A tyrosine in a largely hydrophobic stretch of helix marks the site on this target, a flavodoxin family protein from Lachnospiraceae, and more polar loops lie alongside. The binder is a three-helix minibinder of 74 residues. All structures and binding outcomes here are computed predictions, not measurements.

Target sequence: MKTLIIFYSYTGKTRELAQTLATKESADIIELKDQKRPSTIGAYVVGSLSAMRQKQAKLQPFQADFSAYEKIIIAMPLWAGFPAPAFNNIIPALPSGKQIEIIITSGSGNSGDTQKRVQTMLSEKSCTLVGFRDVTHISRS

Starting binder: NSAGERERHKARNMELILRFNEELAELVARGDYEGAREAAERHKRRAEEIAERQDDPNVKAYIEFLDFLLEALQ

Structure prediction before any mutation:
């Protein structure tokens, strides 16, 4: 099975998870990067508003041939209860018939209604949600 | 029924959270970080009151976000 991991990370925690998983799964890996790195406050306040409104991020150009993969793993941090805006750049670009795994990183490990929203989005793309994981990156809190 | 009631509460809570974040975005955009901190504190108190009465994971996630934002604004 040919697998792609595509992810966005602001603090580096989602990147660490994605890199470890890529090695374990022998997957190709693509990082989505902001055109301009926002300040921490800008990312969380303005970026969270964009995530809540399901707006796309302003990303550096990237090349992802999704059609070459049977499975796509999308890893995103959670911003104010929604995946970061880069998530919304990926979903419209998905071809039909793909197996999709979603990984959401957060402090609490609780993404609320995200799985239900993503299931609906993927069904509309004729993709199959084969896994959904909330992952905490707080080891002791 | 209680399922429909929970869905109506969740929808109202999400609308409130959106308005909270719009206010924060405006304050941050004009550089009013003291105002943003004060607003975030008010929003957190309001969200905590809701969380005492309702089991809404979106409200809990927003409280976590506000805690992080308040630390960053110090």
């Amino acid at each position: 099975m040919k697998t792609l991991i595509i992810f966005y990370s602001y603090t580096g925690k989602t990147r660490e998870l994605a890199q470890t998983l890529a090695t374990k799964e022998s997957a190709d890996i693509i990082e989505l990067k902001d055109q301009k790195r926002p300040s921490t406050i800008g990312a969380y306040v303005v970026g969270s508003l964009s995530a809540m409104r399901q707006k796309q991020a302003k990303l550096q150009p990237f090349q992802a041939d999704f059609s070459a993969y049977e499975k796509i793993i999308i890893a995103m941090p959670l911003w104010a209860g929604f995946p970061a805006p880069a998530f919304n750049n990926i979903i419209p670009a998905l071809p039909s018939g793909k197996q999709i795994e979603i990984i959401i990183t957060s402090g609490s490990g609780n993404s609320g209604d995200t799985q239900k929203r993503v299931q609906t989005m993927l069904s509309e793309k004729s993709c199959t949600l084969v896994g959904f994981r909330d992952v905490t990156h707080i080891s002791r809190s | 029924n209680s399922a429909g009631e929970r869905e109506r509460h969740k929808a109202r809570n999400m609308e409130l959270i959106l308005r909270f974040n719009e206010e924060l975005a405006e304050l941050v955009a004009r550089g009013d970080y003291e105002g943003a901190r004060e607003a975030a504190e008010r929003h957190k108190r309001r969200a905590e009151e809701i969380a005492e009465r309702q089991d809404d994971p979106n409200v809990k996630a927003y409280i976590e976000f506000l805690d992080f934002l308040l630390e960053a604004l110090q």

The binder's first and third helices make most of the contact, covering the target's helical residues from I41 to R53, including that tyrosine, Y44, and reaching loop residues such as S108 and D113. Each candidate is compared with the parent, the best design so far, which at first is the starting binder.

With the swaps L to Q at position 18, A to S at position 61 and E to D at position 64, the binder's hold is predicted to loosen. In the parent, L18 rests against target M52, A61 grazes target G81, and E64 hydrogen-bonds to target S108. The candidate has no reliable placement on the target. Added polarity and a shorter acid are both possible costs, but their effects cannot be separated.

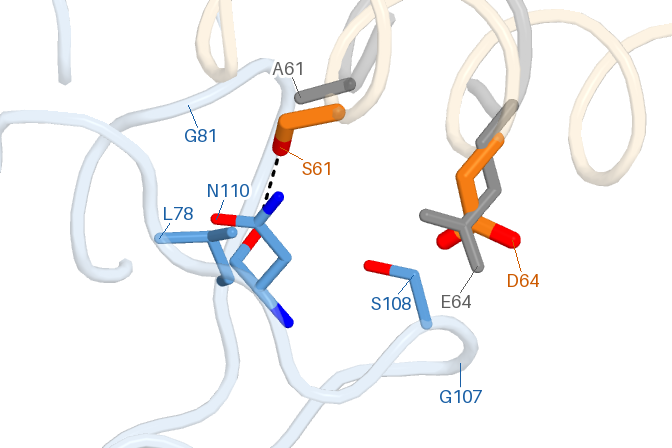
The swaps E to D at position 64 and A to S at position 61 near target G81, S108 and N110, with old side chains gray, new ones orange and target residues blue. Here and below, any dashes link polar atoms that lie close in one sampled model; the text goes by what most predictions agree on, which may be fewer bonds.

A candidate carrying L to W at position 69 underperforms the parent in predicted binding. L69, on the third helix, sits against target V45, and with tryptophan the binding arrangement is uncertain. The indole ring may be too large for a space that suits leucine.

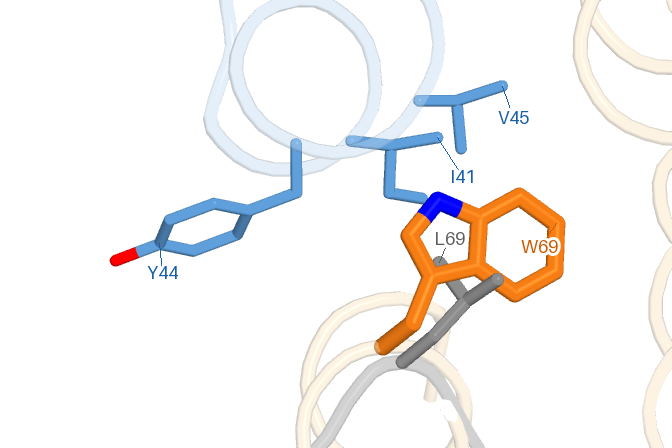
The swap L to W at position 69, overlaid on the parent's pose, with target I41, Y44 and V45.

Against the parent, the variant with E to K at position 64 loses on predicted affinity. Glutamate can accept a hydrogen bond from target S108, whereas lysine's amine is a donor of opposite charge. That mismatch is a plausible cause, although the candidate's own contacts are unresolved.

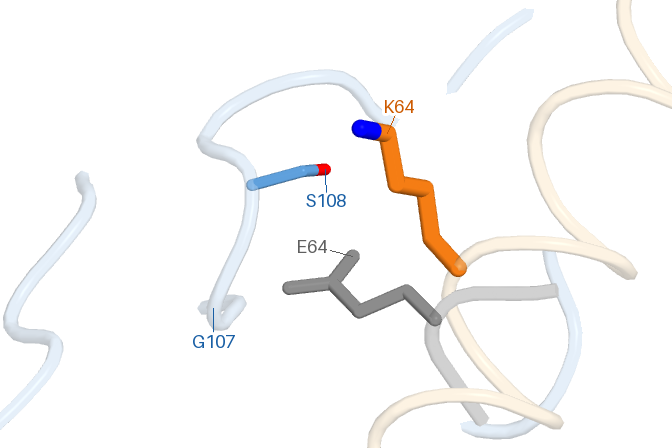
The swap E to K at position 64 beside target G107 and S108.

For E to L at position 64, the computed result is a loss of binding relative to the parent. Leucine cannot reproduce the hydrogen bond to target S108, and no dependable complex emerges. Removing the acid thus appears costly even without introducing a positive charge.

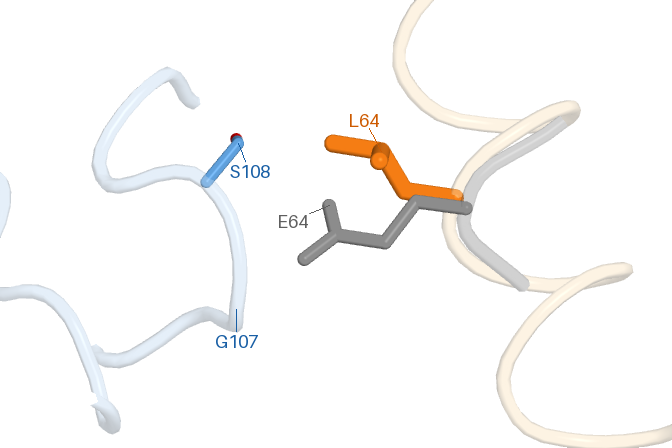
The swap E to L at position 64 beside target G107 and S108.

With K to R at position 10, E to D at position 64 and F to Y at position 68, the predicted hold stays about the same. The parent's K10 forms a salt bridge with target D113, E64 bonds to target S108, and F68 lies against target Y44. Each swap preserves charge or aromatic character, which may explain the tie, but the candidate's placement is doubtful and the swaps are not kept.

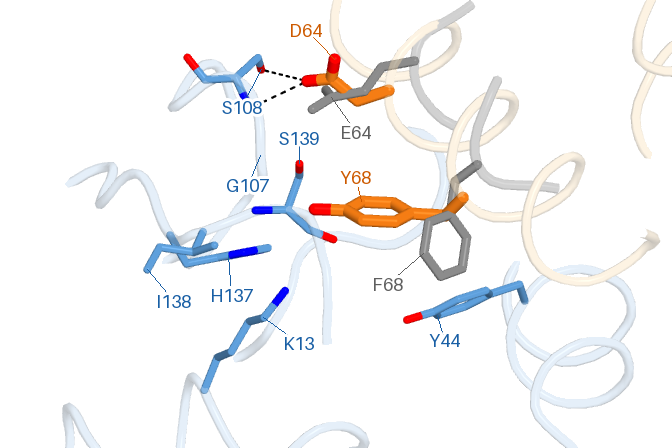
The swaps F to Y at position 68 and E to D at position 64, with target residues including Y44 and S108.

Carrying E to D at position 22, the binder falls short of the parent in modelled binding. E22, on the first helix, lies along target L49 and R53 and forms a salt bridge with the arginine. Aspartate keeps the charge but is one carbon shorter, so reach probably matters, though no trustworthy structure confirms this.

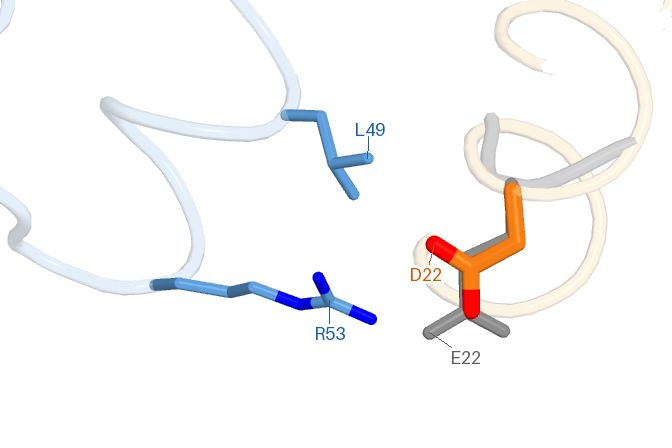
The swap E to D at position 22, overlaid on the parent's pose, with target L49 and R53.

Compared with the parent, the variant with F to E at position 65 loses on computed affinity. The F65 ring nestles among target Y44, S48 and A80. The candidate has no well-defined fit, and a carboxylate would likely pay for shedding water in this uncharged pocket.

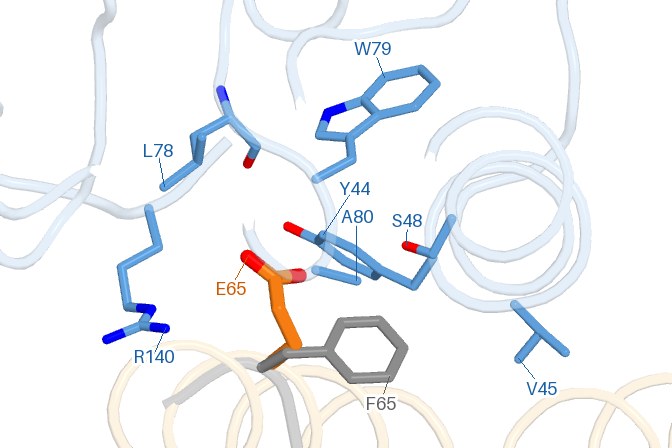
The swap F to E at position 65, with target residues including Y44, S48 and A80.

The swap K to Y at position 10 gives a predicted loss of binding. Tyrosine lacks the charge needed for the salt bridge to target D113, and the new contacts cannot be established. Together with the tie in the arginine-containing candidate, this suggests a preference for a cation here.

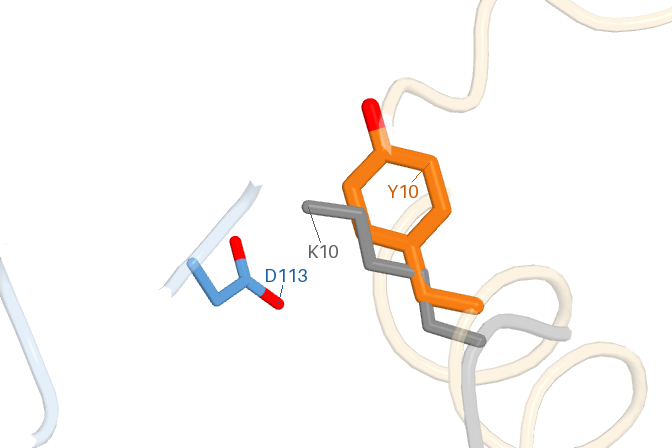
The swap K to Y at position 10 near target D113.

When L to I at position 18, V to F at position 28 and F to I at position 65 are combined, the hold is expected to weaken. In the parent these residues meet, respectively, target M52, the target's I41 and V45, and the pocket beside target Y44. All remain hydrophobic, so shape is the likely problem, but with the complex unresolved no single swap can be blamed.

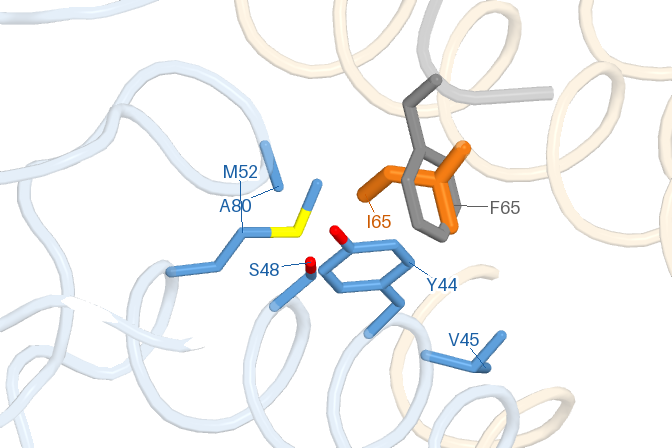
The swap F to I at position 65, with target residues including Y44, S48 and A80.

A candidate with L to R at position 18 trails the parent in predicted binding. Its position on the target is uncertain. Arginine would replace a nonpolar partner for target M52 and bring positive charge near target R53, and either could be unfavorable.

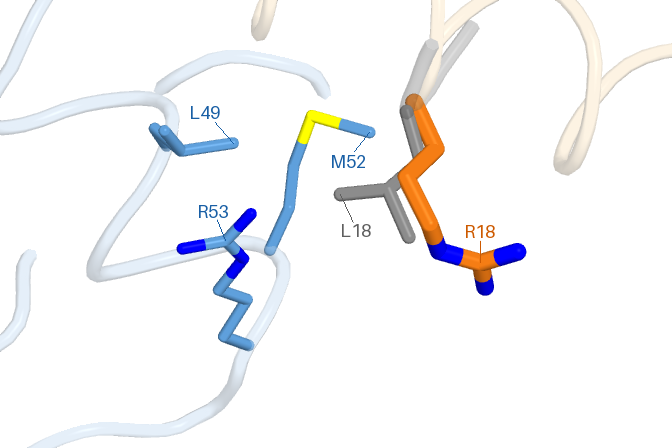
The swap L to R at position 18 near target L49, M52 and R53.

Against the parent, the variant with P to S at position 57 ties on predicted affinity. P57, at the start of the third helix, leans on target G112, while serine only brushes G112 and D113. The proline contact seems to contribute little, and the parent is retained.

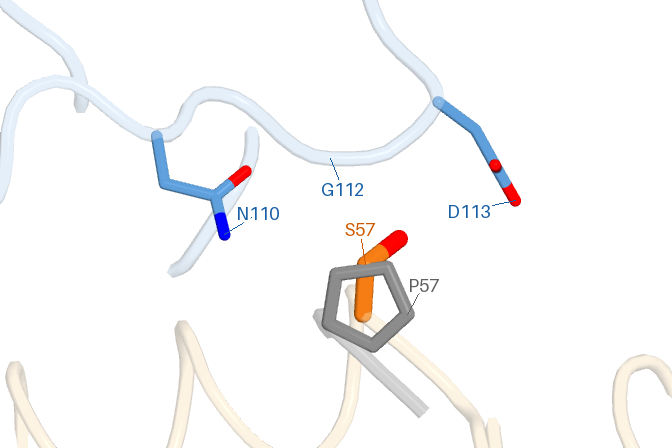
The swap P to S at position 57 near target N110, G112 and D113.

For F to V at position 65, the modelled result is weaker binding than the parent's. Valine is nonpolar but probably too small to span target Y44, S48 and A80 as the ring does. The candidate settles into no clear arrangement, and hydrophobicity alone appears insufficient here.

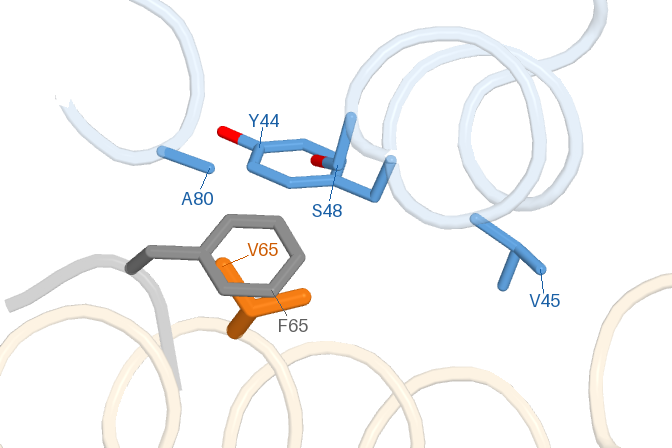
The swap F to V at position 65 among target Y44, V45, S48 and A80.

With N to Q at position 21, the binder's hold is predicted to tighten greatly. N21, on the first helix, hydrogen-bonds to the backbone of target V45 and touches M52. Glutamine keeps these contacts, adds a bond to the backbone of target Y44 and lies against L49, so the extra carbon seems to seat the amide better. Elsewhere, binder N58 gains a bond to the backbone of target D113, and binder F65 loses contact with target S48. This candidate becomes the parent.

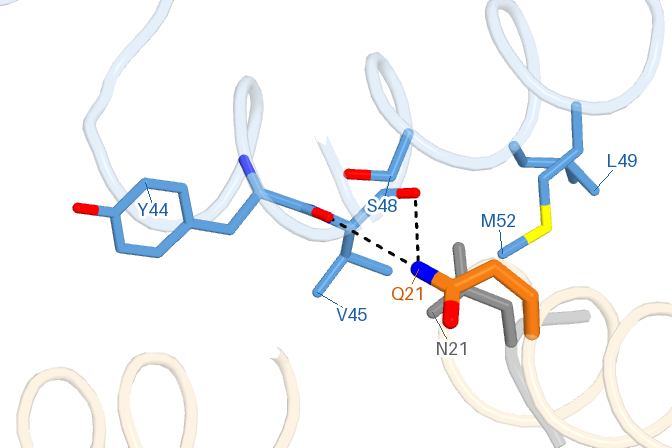
The swap N to Q at position 21 beside target Y44, V45, L49 and M52.

Carrying A to F at position 25, V to F at position 28 and P to K at position 57, the binder falls far below the parent in predicted binding. A25 skims target V45 and L49, V28 meets target I41 and V45, and P57 rests on target G112. The candidate cannot be placed with confidence. The new rings may crowd the target helix, although the lysine's share is unknown.

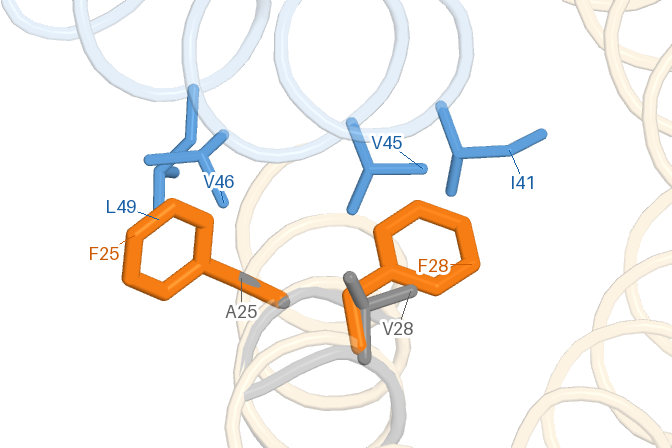
The swaps V to F at position 28 and A to F at position 25, overlaid on the parent's pose, with target I41, V45, V46 and L49.

Relative to the parent, the variant with E to Q at position 64 loses heavily on computed affinity. Glutamine still touches target S108 but no longer hydrogen-bonds to it. Because the two side chains are similar in size, this points to the carboxylate itself, consistent with the lysine and leucine results.

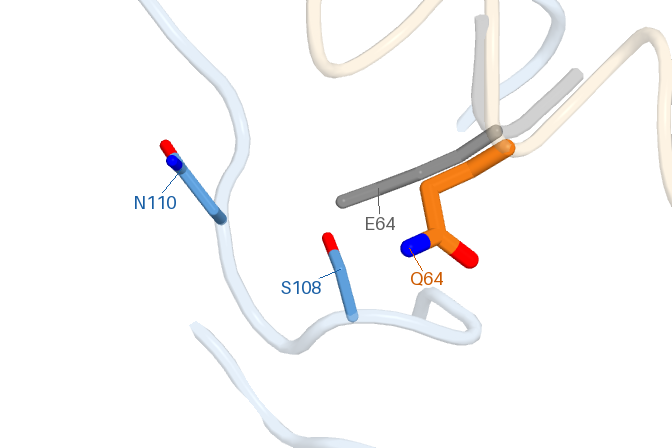
The swap E to Q at position 64 beside target S108 and N110.

The swap A to I at position 61 gives a predicted gain in binding over the parent. Alanine only just reaches target G81 and N110, whereas isoleucine presses against S111, probably filling spare room beside the loop. The gain comes even though binder N58 loses its backbone bond and close contact with target D113. This candidate is the new parent.

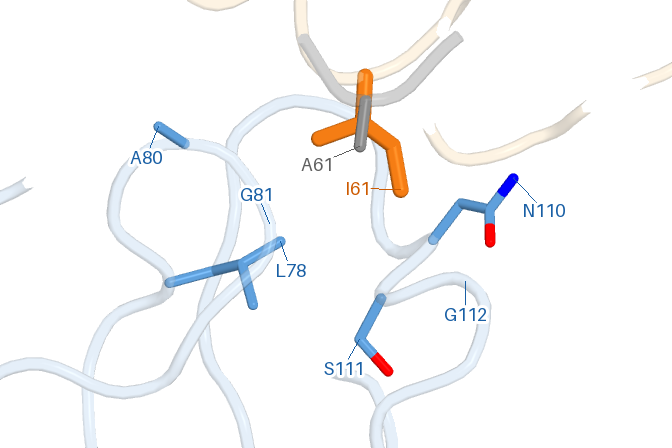
The swap A to I at position 61, with target residues including G81, N110 and S111.

With F to Y at position 65, D to E at position 67 and A to L at position 72, the hold is expected to tighten. Y65 keeps the ring against target Y44 and A80, restores contact with S48 and hydrogen-bonds to the Y44 backbone. L72 covers target T40, I41 and Y44, where alanine only grazed the first two. Position 67 has no lasting target contact with either acid. Meanwhile, binder Q21 gives up its bond to the target's Y44 backbone, and binder P57 leaves target G112. Y65 and L72 are the likelier contributors, though neither is isolated, and all three swaps carry forward.

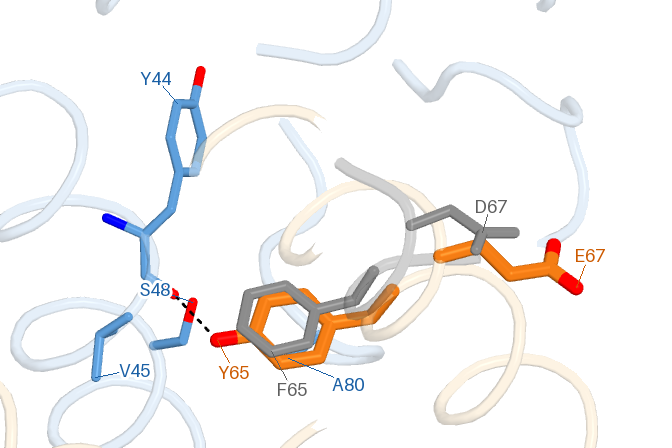
The swaps F to Y at position 65 and D to E at position 67, with target Y44, V45, S48 and A80.

A candidate carrying L to I at position 72 roughly matches the parent in predicted binding. Isoleucine keeps the contact with target I41 but not those with T40 and Y44, suggesting that the latter are dispensable at this position. The parent keeps its leucine.

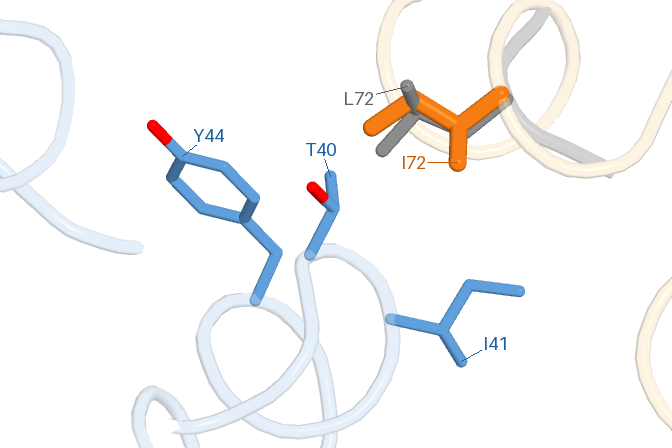
The swap L to I at position 72 near target T40, I41 and Y44.

Against the parent, the variant with Q to A at position 21, N to D at position 58 and I to V at position 61 loses on predicted affinity. A21 still touches target M52 but loses the V45 backbone bond and the L49 contact. N58 hydrogen-bonds to target D113 and R117 in this parent. D58 bonds to the D113 backbone and forms a salt bridge with R117, but sits close to the like charge of D113. V61, like isoleucine, meets target N110 and S111, and binder P57 returns to target G112. The missing amide at position 21 and the charge repulsion are both plausible causes.

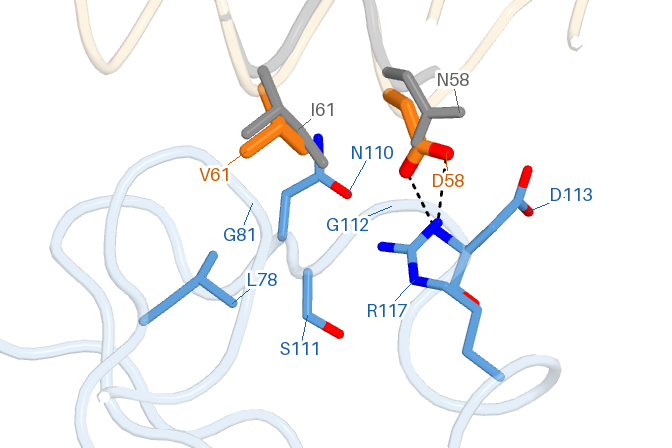
The swaps I to V at position 61 and N to D at position 58, with target residues including N110, S111, D113 and R117.

The best design overall therefore carries N to Q at position 21, A to I at position 61, F to Y at position 65, D to E at position 67 and A to L at position 72. It has a confidently modelled interface and is predicted to bind far better than the starting binder.

Final binder: NSAGERERHKARNMELILRFQEELAELVARGDYEGAREAAERHKRRAEEIAERQDDPNVKIYIEYLEFLLELLQ

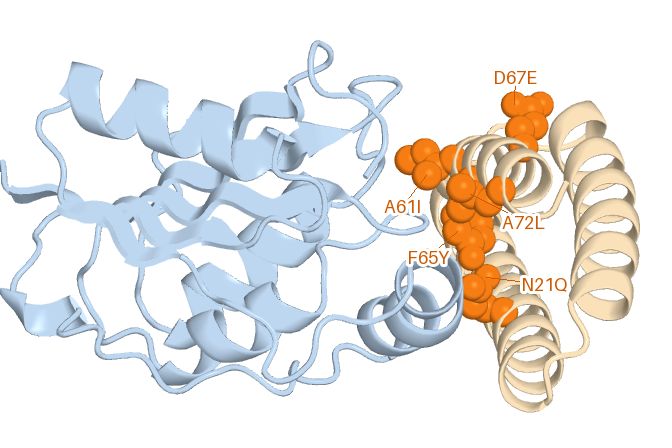
The whole final complex, with the target pale blue, the binder pale orange and side chains that differ from the start as orange spheres.

The predictions favor a binder that covers the target's hydrophobic helix closely and hydrogen-bonds to its backbone. On the binder, that means glutamine at position 21, reaching target V45, and an aromatic ring at position 65 beside target Y44, with tyrosine in the best design. Leucine suits positions 18 and 69, against target M52 and V45. Isoleucine suits position 61 by the S111 loop, and either leucine or isoleucine serves at position 72 over target I41. The favored charges are glutamate at position 64 for target S108, glutamate at position 22 for target R53, and a cation at position 10 for target D113.

The predictions disfavor removing the acid at position 64, shortening it at position 22, placing arginine at position 18 or tryptophan at position 69, and putting a small or acidic residue at position 65. Rings at positions 25 and 28 and an acid at position 58 also look unpromising, though that evidence comes only from combined swaps.